Scientist: The target is the host cell division inhibitor Icd-like protein from Enterobacteriaceae, possibly just one domain: MATTPTTLRSEFTFHFLAVRRSDLNDRPHRESINAPDEATARRMLARDFVLVFAACIPAKGGKHE

The starting antibody Fv is: VH: EVQLVQSGAEVKKPGESLRISCKGSGYTFTDHSIEWVRQMPGKGLEWMGDIDPYDSSTTYSPSFQGHVTISADKSISTAYLQWSSLKASDTAMYYCARDDPDYFIPFAYWGQGTLVTVSS VL: DIVMTQTPLSLPVTPGEPASISCKSSQSLKLPGFPNAALTWYLQKPGQSPQLLIYWEKFRDSGVPDRFSGSGSGTDFTLKISRVEAEDVGVYYCQNFYSPPYTFGQGTKLEIK

This is the structural model for those sequences.
């Protein structure tokens, strides 16, 4: 990664409906992550979670889809 | 503590207008959708529609589209359900409900209900 | 519109005995690739607002006793009470939240006989 902890590239918060891949009884819940686009957000979470639903809001702003 | 407090019972005549309210407290009002549900006397629950208070976007059940108006005033954390011309068949208990988006639950918290009676 | 059909509509039970309520949807409530159906159960006690019991088919809401359990198969859902108590009296509703309109079943009135 070319960035330092003080340099962030993400402009959006992505929200997913998620369950852990490792737990058949994990409750469906929201997982959220800051990323520049949905594909990157999914890639960062997909190893640990099944992801179905996505919503996107600006990282600095209020809620919208 | 999350609370939804609804306006008081109403007794109206057919043809009159009415607006009932649902005031949310204990949370950031614009972060959560408000649902409206009708329960006619002695009957089950019927979803009427919802509103996202952030941008005022609404979704209506086809059974209620054009018959009621759902709105919100985010400056006072209040959602509204209104009729321009009531009918006797609008006699019912009306509930508002709030989602819990952390678990994608649309009807996690319920108001106490508003009884509307429409009679000649 | 998704039709939700509950049986029985009336359920008299003896305290301490089990109870079972069926709910059938006219189409699958499972999201593609997701393990649980978009189905919720509520209890409306006499004179009260509805309260959430079970969400996503089988998960109890906070404070709901473990004698309540939910199960299902995409279109056929069951709410079970392992040992009915007097406080369980009321009307039970299932609800689709898969897609609008978010339709409810007709309700099952549970009574102590």
């Amino acid at each position: 990664m070319a960035t330092t902890p003080t340099t962030l590239r993400s402009e959006f918060t992505f929200h997913f409906l998620a369950v852990r891949r490792s737990d058949l009884n994990d409750r469906p819940h929201r997982e959220s992550i800051n990323a520049p686009d949905e594909a990157t957000a999914r890639r960062m979470l997909a190893r640990d979670f099944v992801l179905v639903f996505a919503a996107c809001i600006p990282a600095k702003g209020g809620k919208h889809e | 503590e999350v609370q939804l407090v609804q306006s008081g019972a109403e007794v109206k005549k057919p043809g009159e207008s009415l607006r009932i309210s649902c005031k949310g407290s204990g949370y950031t009002f614009t972060d959560h959708s408000i649902e409206w549900v009708r329960q006619m006397p002695g009957k089950g629950l019927e979803w009427m529609g919802d509103i996202d208070p952030y941008d005022s976007s609404t979704t209506y059940s086809p059974s209620f589209q054009g018959h009621v108006t759902i709105s919100a005033d985010k400056s006072i954390s209040t959602a509204y359900l209104q009729w321009s011309s009531l009918k006797a068949s609008d006699t019912a208990m009306y509930y508002c409900a709030r989602d819990d988006p952390d678990y994608f639950i649309p009807f996690a918290y319920w108001g106490q209900g508003t009884l509307v009676t429409v009679s000649s | 519109d998704i039709v939700m059909t509950q049986t029985p509509l009336s359920l008299p039970v003896t305290p301490g005995e089990p109870a079972s309520i069926s709910c059938k949807s006219s189409q699958s409530l499972k999201l593609p690739g997701f393990p649980n159906a978009a189905l919720t159960w509520y209890l409306q006690k006499p004179g009260q607002s509805p309260q959430l019991l079970i969400y996503w088919e089988k998960f109890r809401d906070s404070g709901v006793p473990d004698r309540f359990s939910g199960s299902g198969s995409g279109t056929d859902f069951t709410l079970k009470i392992s040992r009915v108590e007097a406080e369980d009296v009321g009307v039970y509703y299932c609800q689709n939240f898969y897609s609008p309109p978010y339709t409810f079943g007709q309700g099952t009135k549970l009574e102590i006989k």

Where do they meet?

Colleague: At the target's strands around Leu17, Arg30 and Val52, and its loop from Leu24 to Pro28. VH Phe104 and VL Phe34 lie against the strands, while VL Tyr55, VL Trp56 and VL Phe59 meet the loop. All the structures and binding outcomes here are computed, not measured. Numbering is sequential along each chain, and residues without a VH or VL label belong to the target.

Scientist: What does VH Asp102Glu/VL Pro35Asn/VL Asn36Gln do?

Colleague: It is predicted to bind better and becomes the current lead. The pose shifts, and VL position 35 trades packing against Val19 for a hydrogen bond to Asn25. The longer VL Gln36 keeps the Pro28 contact and hydrogen-bonds to the backbone of Leu24 and Asp26. VL Tyr55 gains packing against Arg27, although VL Lys58 loses its Asn25 bond and VL Phe59 leaves Pro28. Amides plausibly suit this polar loop, but their individual effects aren't separated.

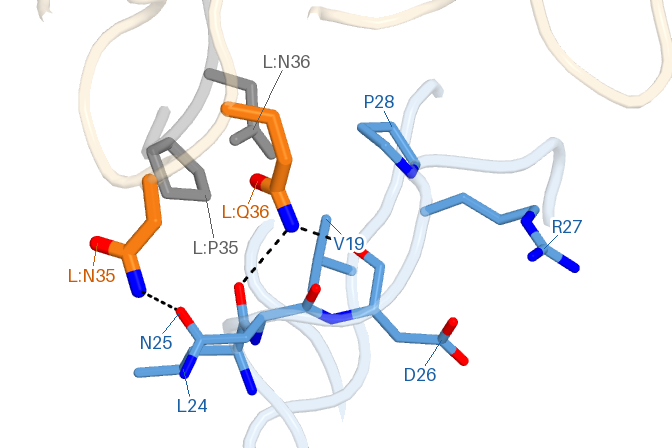
VL Asn36Gln/VL Pro35Asn beside Val19 and the Leu24 to Pro28 loop, with old side chains gray, new ones orange and target residues blue. Throughout, dashed lines are the polar contacts of just the one model drawn; only those that persist from model to model count as bonds in the text.

Scientist: And reverting one mutation, with VH Glu102Asp?

Colleague: Predicted binding is about the same, so VH Glu102 stays. Both acids form a salt bridge and a backbone-to-backbone hydrogen bond with Arg30. This suggests the earlier gain comes from the VL pair.

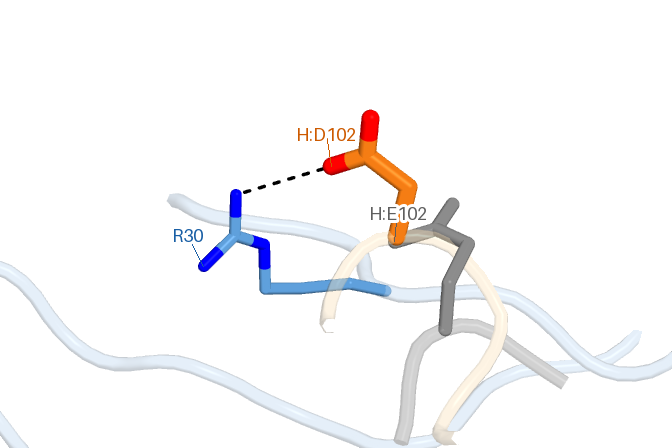
VH Glu102Asp beside Arg30.

Scientist: What about VH Tyr103Asp/VL Pro32Thr?

Colleague: That variant is less likely to bind than the current lead, by the model. VH Tyr103 rests against Arg27 and His29, which the short aspartate only grazes, and VL position 32 loses its faint touch on Val52. Lost ring packing is a plausible cause, though either mutation could contribute.

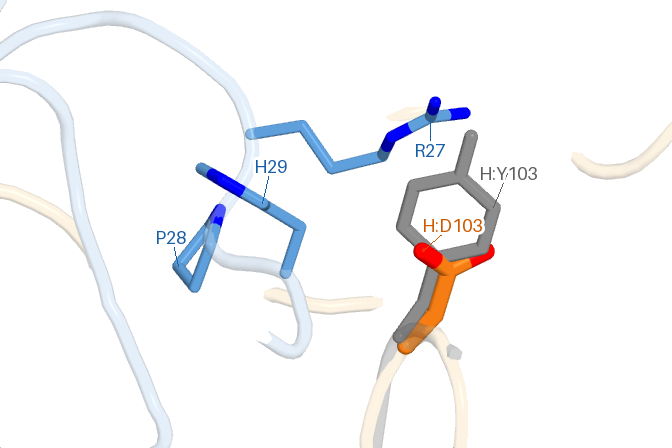
VH Tyr103Asp with Arg27, Pro28 and His29.

Scientist: How does VL Pro32Thr/VL Asn35Trp fare?

Colleague: It is predicted to bind worse. The tryptophan leans on Leu24 in place of bonding to Asn25, and VL Gln36 loses both backbone bonds and its Pro28 contact. VL Lys58 regains its Asn25 bond, apparently without compensating. The threonine again loses touch with Val52 and may share the blame.

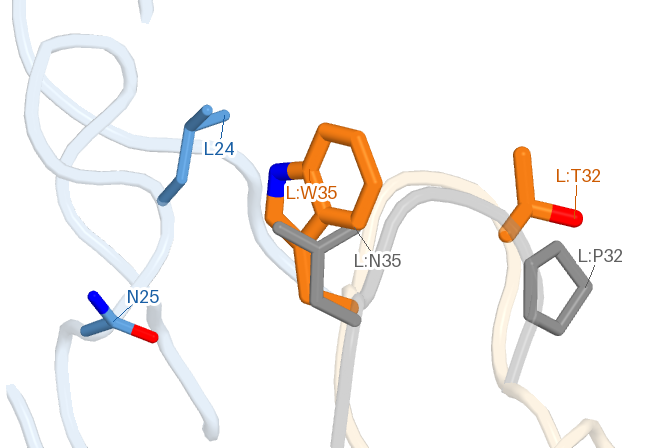
VL Asn35Trp/VL Pro32Thr with Leu24 and Asn25.

Scientist: And VL Asn35Val/VL Trp56Leu?

Colleague: This pair is predicted to destabilize the complex greatly. No reliable pose emerges, so I can only reason from the old contacts. Valine's side chain cannot hydrogen-bond to Asn25, and leucine offers less surface than the indole that covers Leu17 and Pro28.

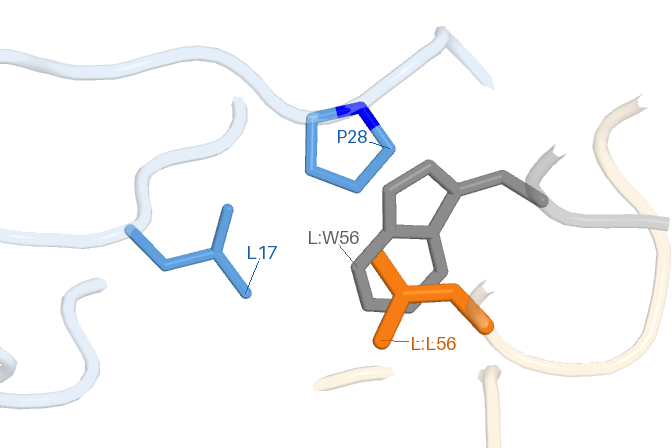
VL Trp56Leu with Leu17 and Pro28.

Scientist: What happens with VH Thr30Leu/VL Asn35Leu?

Colleague: By the model, it is less likely to bind. VH position 30 merely swaps a glancing contact with His64 for one with Lys63. VL Leu35 settles against Leu24 without the Asn25 bond, and VL Gln36 again loses its hold on the loop, which makes the VL mutation the likelier cause.

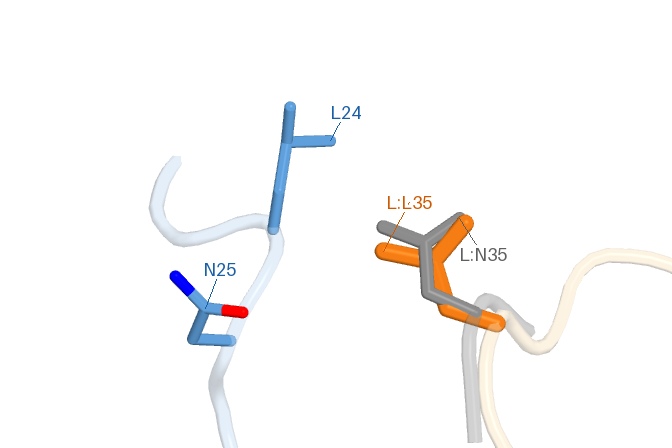
VL Asn35Leu beside Leu24 and Asn25.

Scientist: And VH Thr30Trp alone?

Colleague: Predicted binding is essentially unchanged, and the current lead stands. Threonine only brushes His64, and tryptophan finds no lasting partner, so this position seems peripheral.

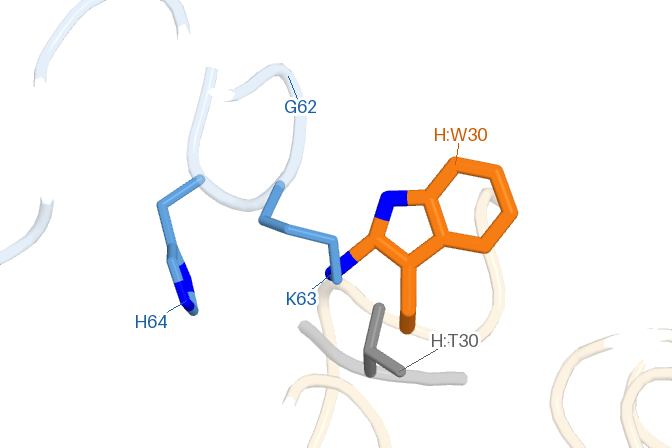
VH Thr30Trp with Gly62, Lys63 and His64.

Scientist: What comes of VL Phe34Ile/VL Phe59Met?

Colleague: It is predicted to bind far worse, with no trustworthy pose. In the current lead, VL Phe34 sits in a hydrophobic patch of Leu17, Ala18, Val19, Pro28, Val50 and Val52, while VL Phe59 lies along Asp26 and Arg27. Both replacements remain hydrophobic, so a flat ring probably matters at one or both positions.

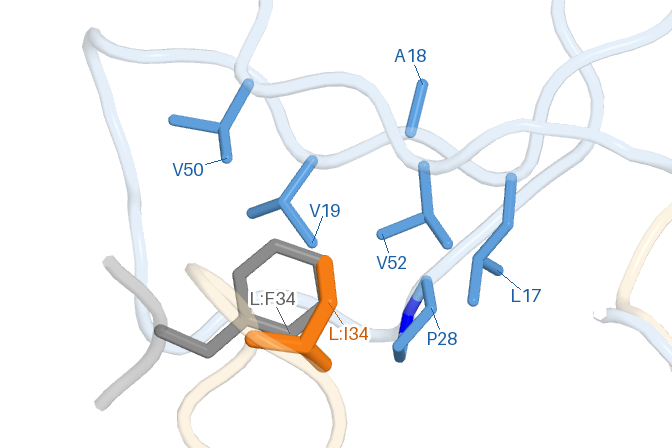
VL Phe34Ile among Leu17, Ala18, Val19, Pro28, Val50 and Val52.

Scientist: How about VL Gly33Tyr/VL Lys58Arg/VL Phe59Asn?

Colleague: The model makes this variant far less likely to bind and cannot place it with confidence. VL Gly33 and VL Lys58 only skim Val50 and Asn25, respectively. Removing the ring from Asp26 and Arg27 may cost packing, and replacing glycine may strain the antibody loop, but these are guesses.

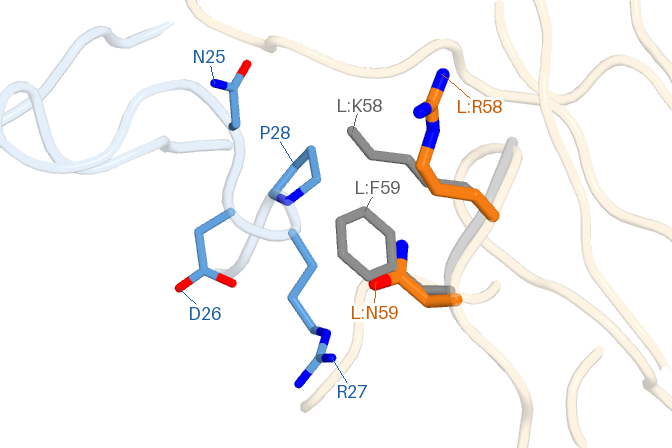
VL Phe59Asn/VL Lys58Arg laid onto the earlier design's pose, with Asn25, Asp26, Arg27 and Pro28.

Scientist: And VH Tyr103Ile/VH Phe104Asp/VL Asn35Pro?

Colleague: Together they are predicted to destabilize the complex severely, leaving the pose uncertain. VH Phe104 normally nestles among Phe16, Leu17, His29, Arg30 and Phe53, where burying a carboxylate would probably be costly. The neighbouring ring and the amide that bonds to Asn25 also disappear, so no single cause is established.

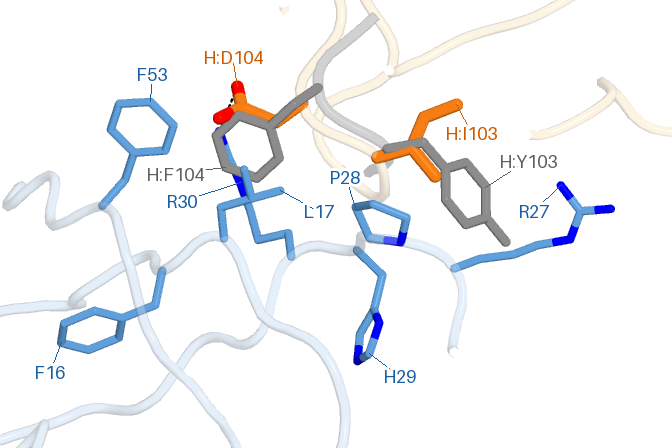
VH Phe104Asp/VH Tyr103Ile with Phe16, Leu17, Arg27, His29, Arg30 and Phe53.

Scientist: What does VH Phe104Met/VL Phe59Tyr do?

Colleague: It is predicted to bind worse. Of the ring's partners, methionine keeps only Leu17, and VH Glu102 loses its salt bridge as VH Pro101 comes against Arg30. VL Tyr59 stays against Arg27 and adds hydrogen bonds to the backbone of Asn25 and Arg27. I infer that these don't repay the lost strand packing.

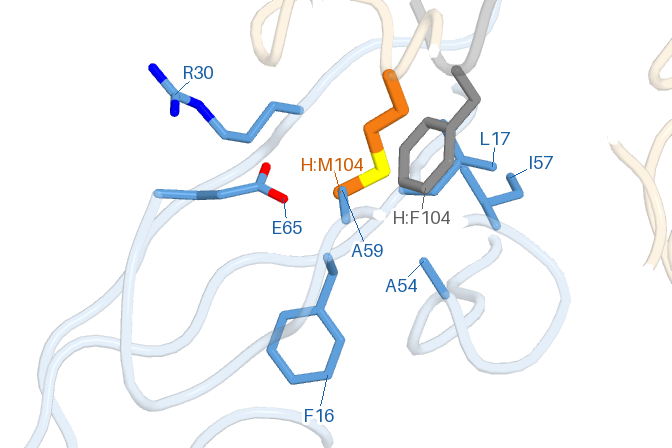
VH Phe104Met with target residues including Phe16, Leu17, Arg30 and Ala54.

Scientist: And VL Asn35Phe by itself?

Colleague: Binding is less likely, by the model. Like tryptophan and leucine, phenylalanine meets Leu24, forfeits the Asn25 bond and costs VL Gln36 its backbone bonds and Pro28 packing, though VL Lys58 bonds to Asn25 again. This isolates the position, where a small polar side chain seems to fit better than a bulky hydrophobic one.

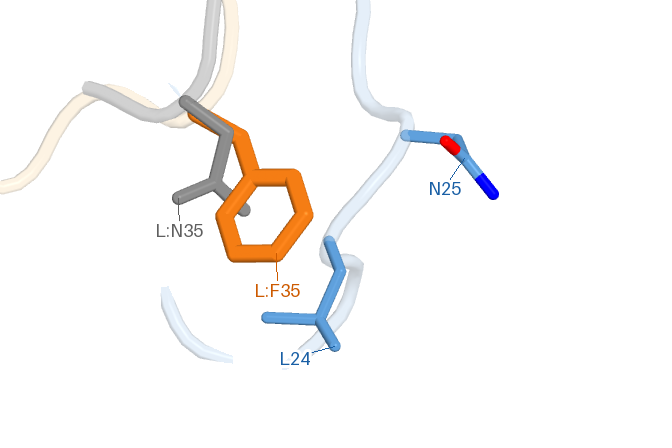
VL Asn35Phe beside Leu24 and Asn25.

Scientist: What about VL Leu31Tyr/VL Ser99Tyr?

Colleague: This variant is predicted to bind better, and both mutations join the current lead. VL Leu31 hardly reaches Leu17, whereas tyrosine lies against both Leu17 and Val52, extending coverage of the hydrophobic patch. That is the likelier explanation, since VL position 99 has no persistent target contact either way, although it could help indirectly.

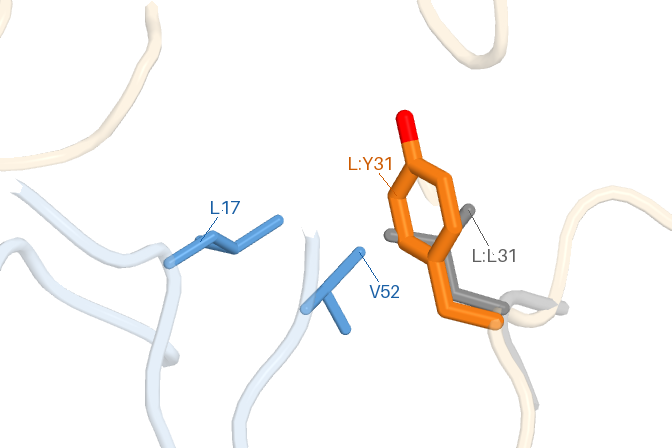
VL Leu31Tyr with Leu17 and Val52.

Scientist: How does VH Glu102Trp/VL Phe59Lys fare?

Colleague: It is far less likely to bind, by the model, and has no dependable pose. Tryptophan cannot form the Arg30 salt bridge and adds considerable bulk, while lysine replaces a ring with a positive charge near Arg27. Either could be responsible.

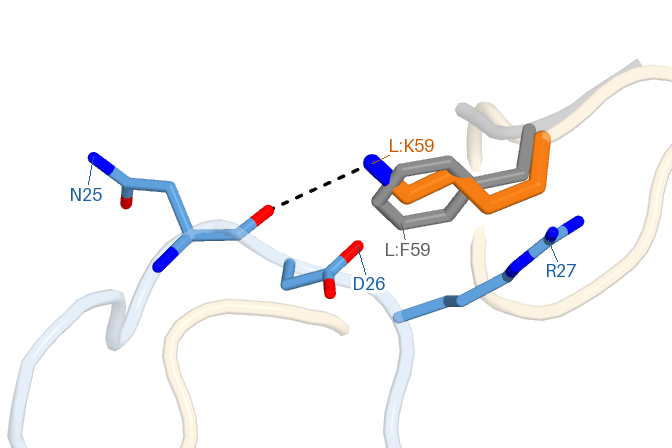
VL Phe59Lys with Asn25, Asp26 and Arg27.

Scientist: And VL Phe97Ala?

Colleague: It is predicted to stabilize the complex and is carried forward. Neither side chain steadily touches the target, but the pose shifts. VH Phe104 gains Ala54 and VL Asn35 gains Leu24, while VL Gln36 loses its backbone bonds to Leu24 and Asp26, so those appear dispensable here. Removing bulk may let the antibody loops resettle, but the contacts don't clearly explain the gain.

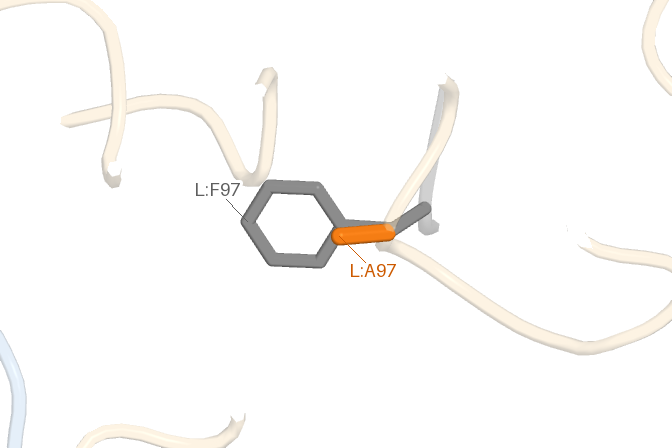
VL Phe97Ala, with no target residue close enough to draw.

Scientist: What does VH Ser57Gly do?

Colleague: It leaves predicted binding about where it is, and is not kept. Neither residue has a sustained contact with the target.

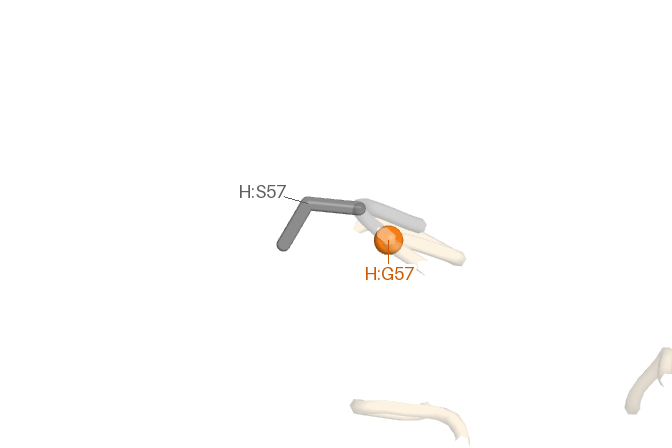
VH Ser57Gly, with no target residue near enough to show.

Scientist: Which design comes out best overall?

Colleague: The one carrying VH Asp102Glu/VL Leu31Tyr/VL Pro35Asn/VL Asn36Gln/VL Phe97Ala/VL Ser99Tyr. It is predicted to bind far better than the start, with moderate confidence in the interface. Its sequence is: VH: EVQLVQSGAEVKKPGESLRISCKGSGYTFTDHSIEWVRQMPGKGLEWMGDIDPYDSSTTYSPSFQGHVTISADKSISTAYLQWSSLKASDTAMYYCARDDPEYFIPFAYWGQGTLVTVSS VL: DIVMTQTPLSLPVTPGEPASISCKSSQSLKYPGFNQAALTWYLQKPGQSPQLLIYWEKFRDSGVPDRFSGSGSGTDFTLKISRVEAEDVGVYYCQNAYYPPYTFGQGTKLEIK

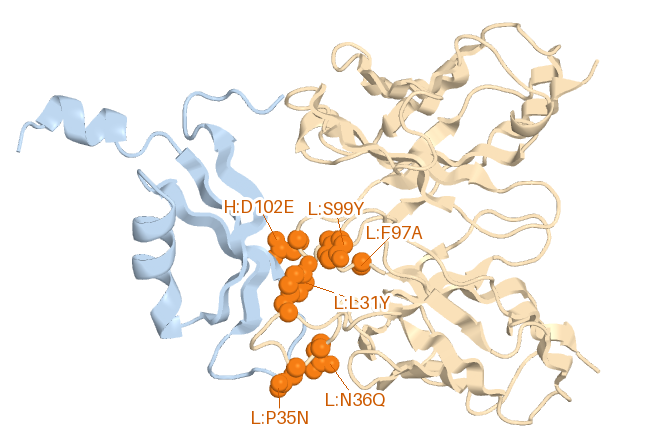
The whole final complex, with the target pale blue, the binder pale orange and side chains that differ from the start as orange spheres.

Scientist: So what does this target want from a binder?

Colleague: The predictions favor aromatic rings over its strands: VH Phe104 against Phe16 and Leu17, and VL Phe34 and VL Tyr31 around Leu17 and Val52. They also favor keeping VH Tyr103, VL Trp56 and VL Phe59 along Arg27 to His29, although all this evidence comes from combined mutations. VL Tyr55 bonds to Arg27 but is never varied.

At the loop they favor amides, with VL Asn35 bonding to Asn25, and VL Gln36 resting on Pro28 and, in the final design, bonding to the Asn25 backbone. Either acid serves at VH position 102, where the final design keeps the Arg30 backbone bond without the salt bridge. Away from the target, alanine is preferred to phenylalanine at VL position 97. The predictions argue against bulky hydrophobic residues at VL position 35, and against trading the interface rings for aliphatic, small polar or charged side chains.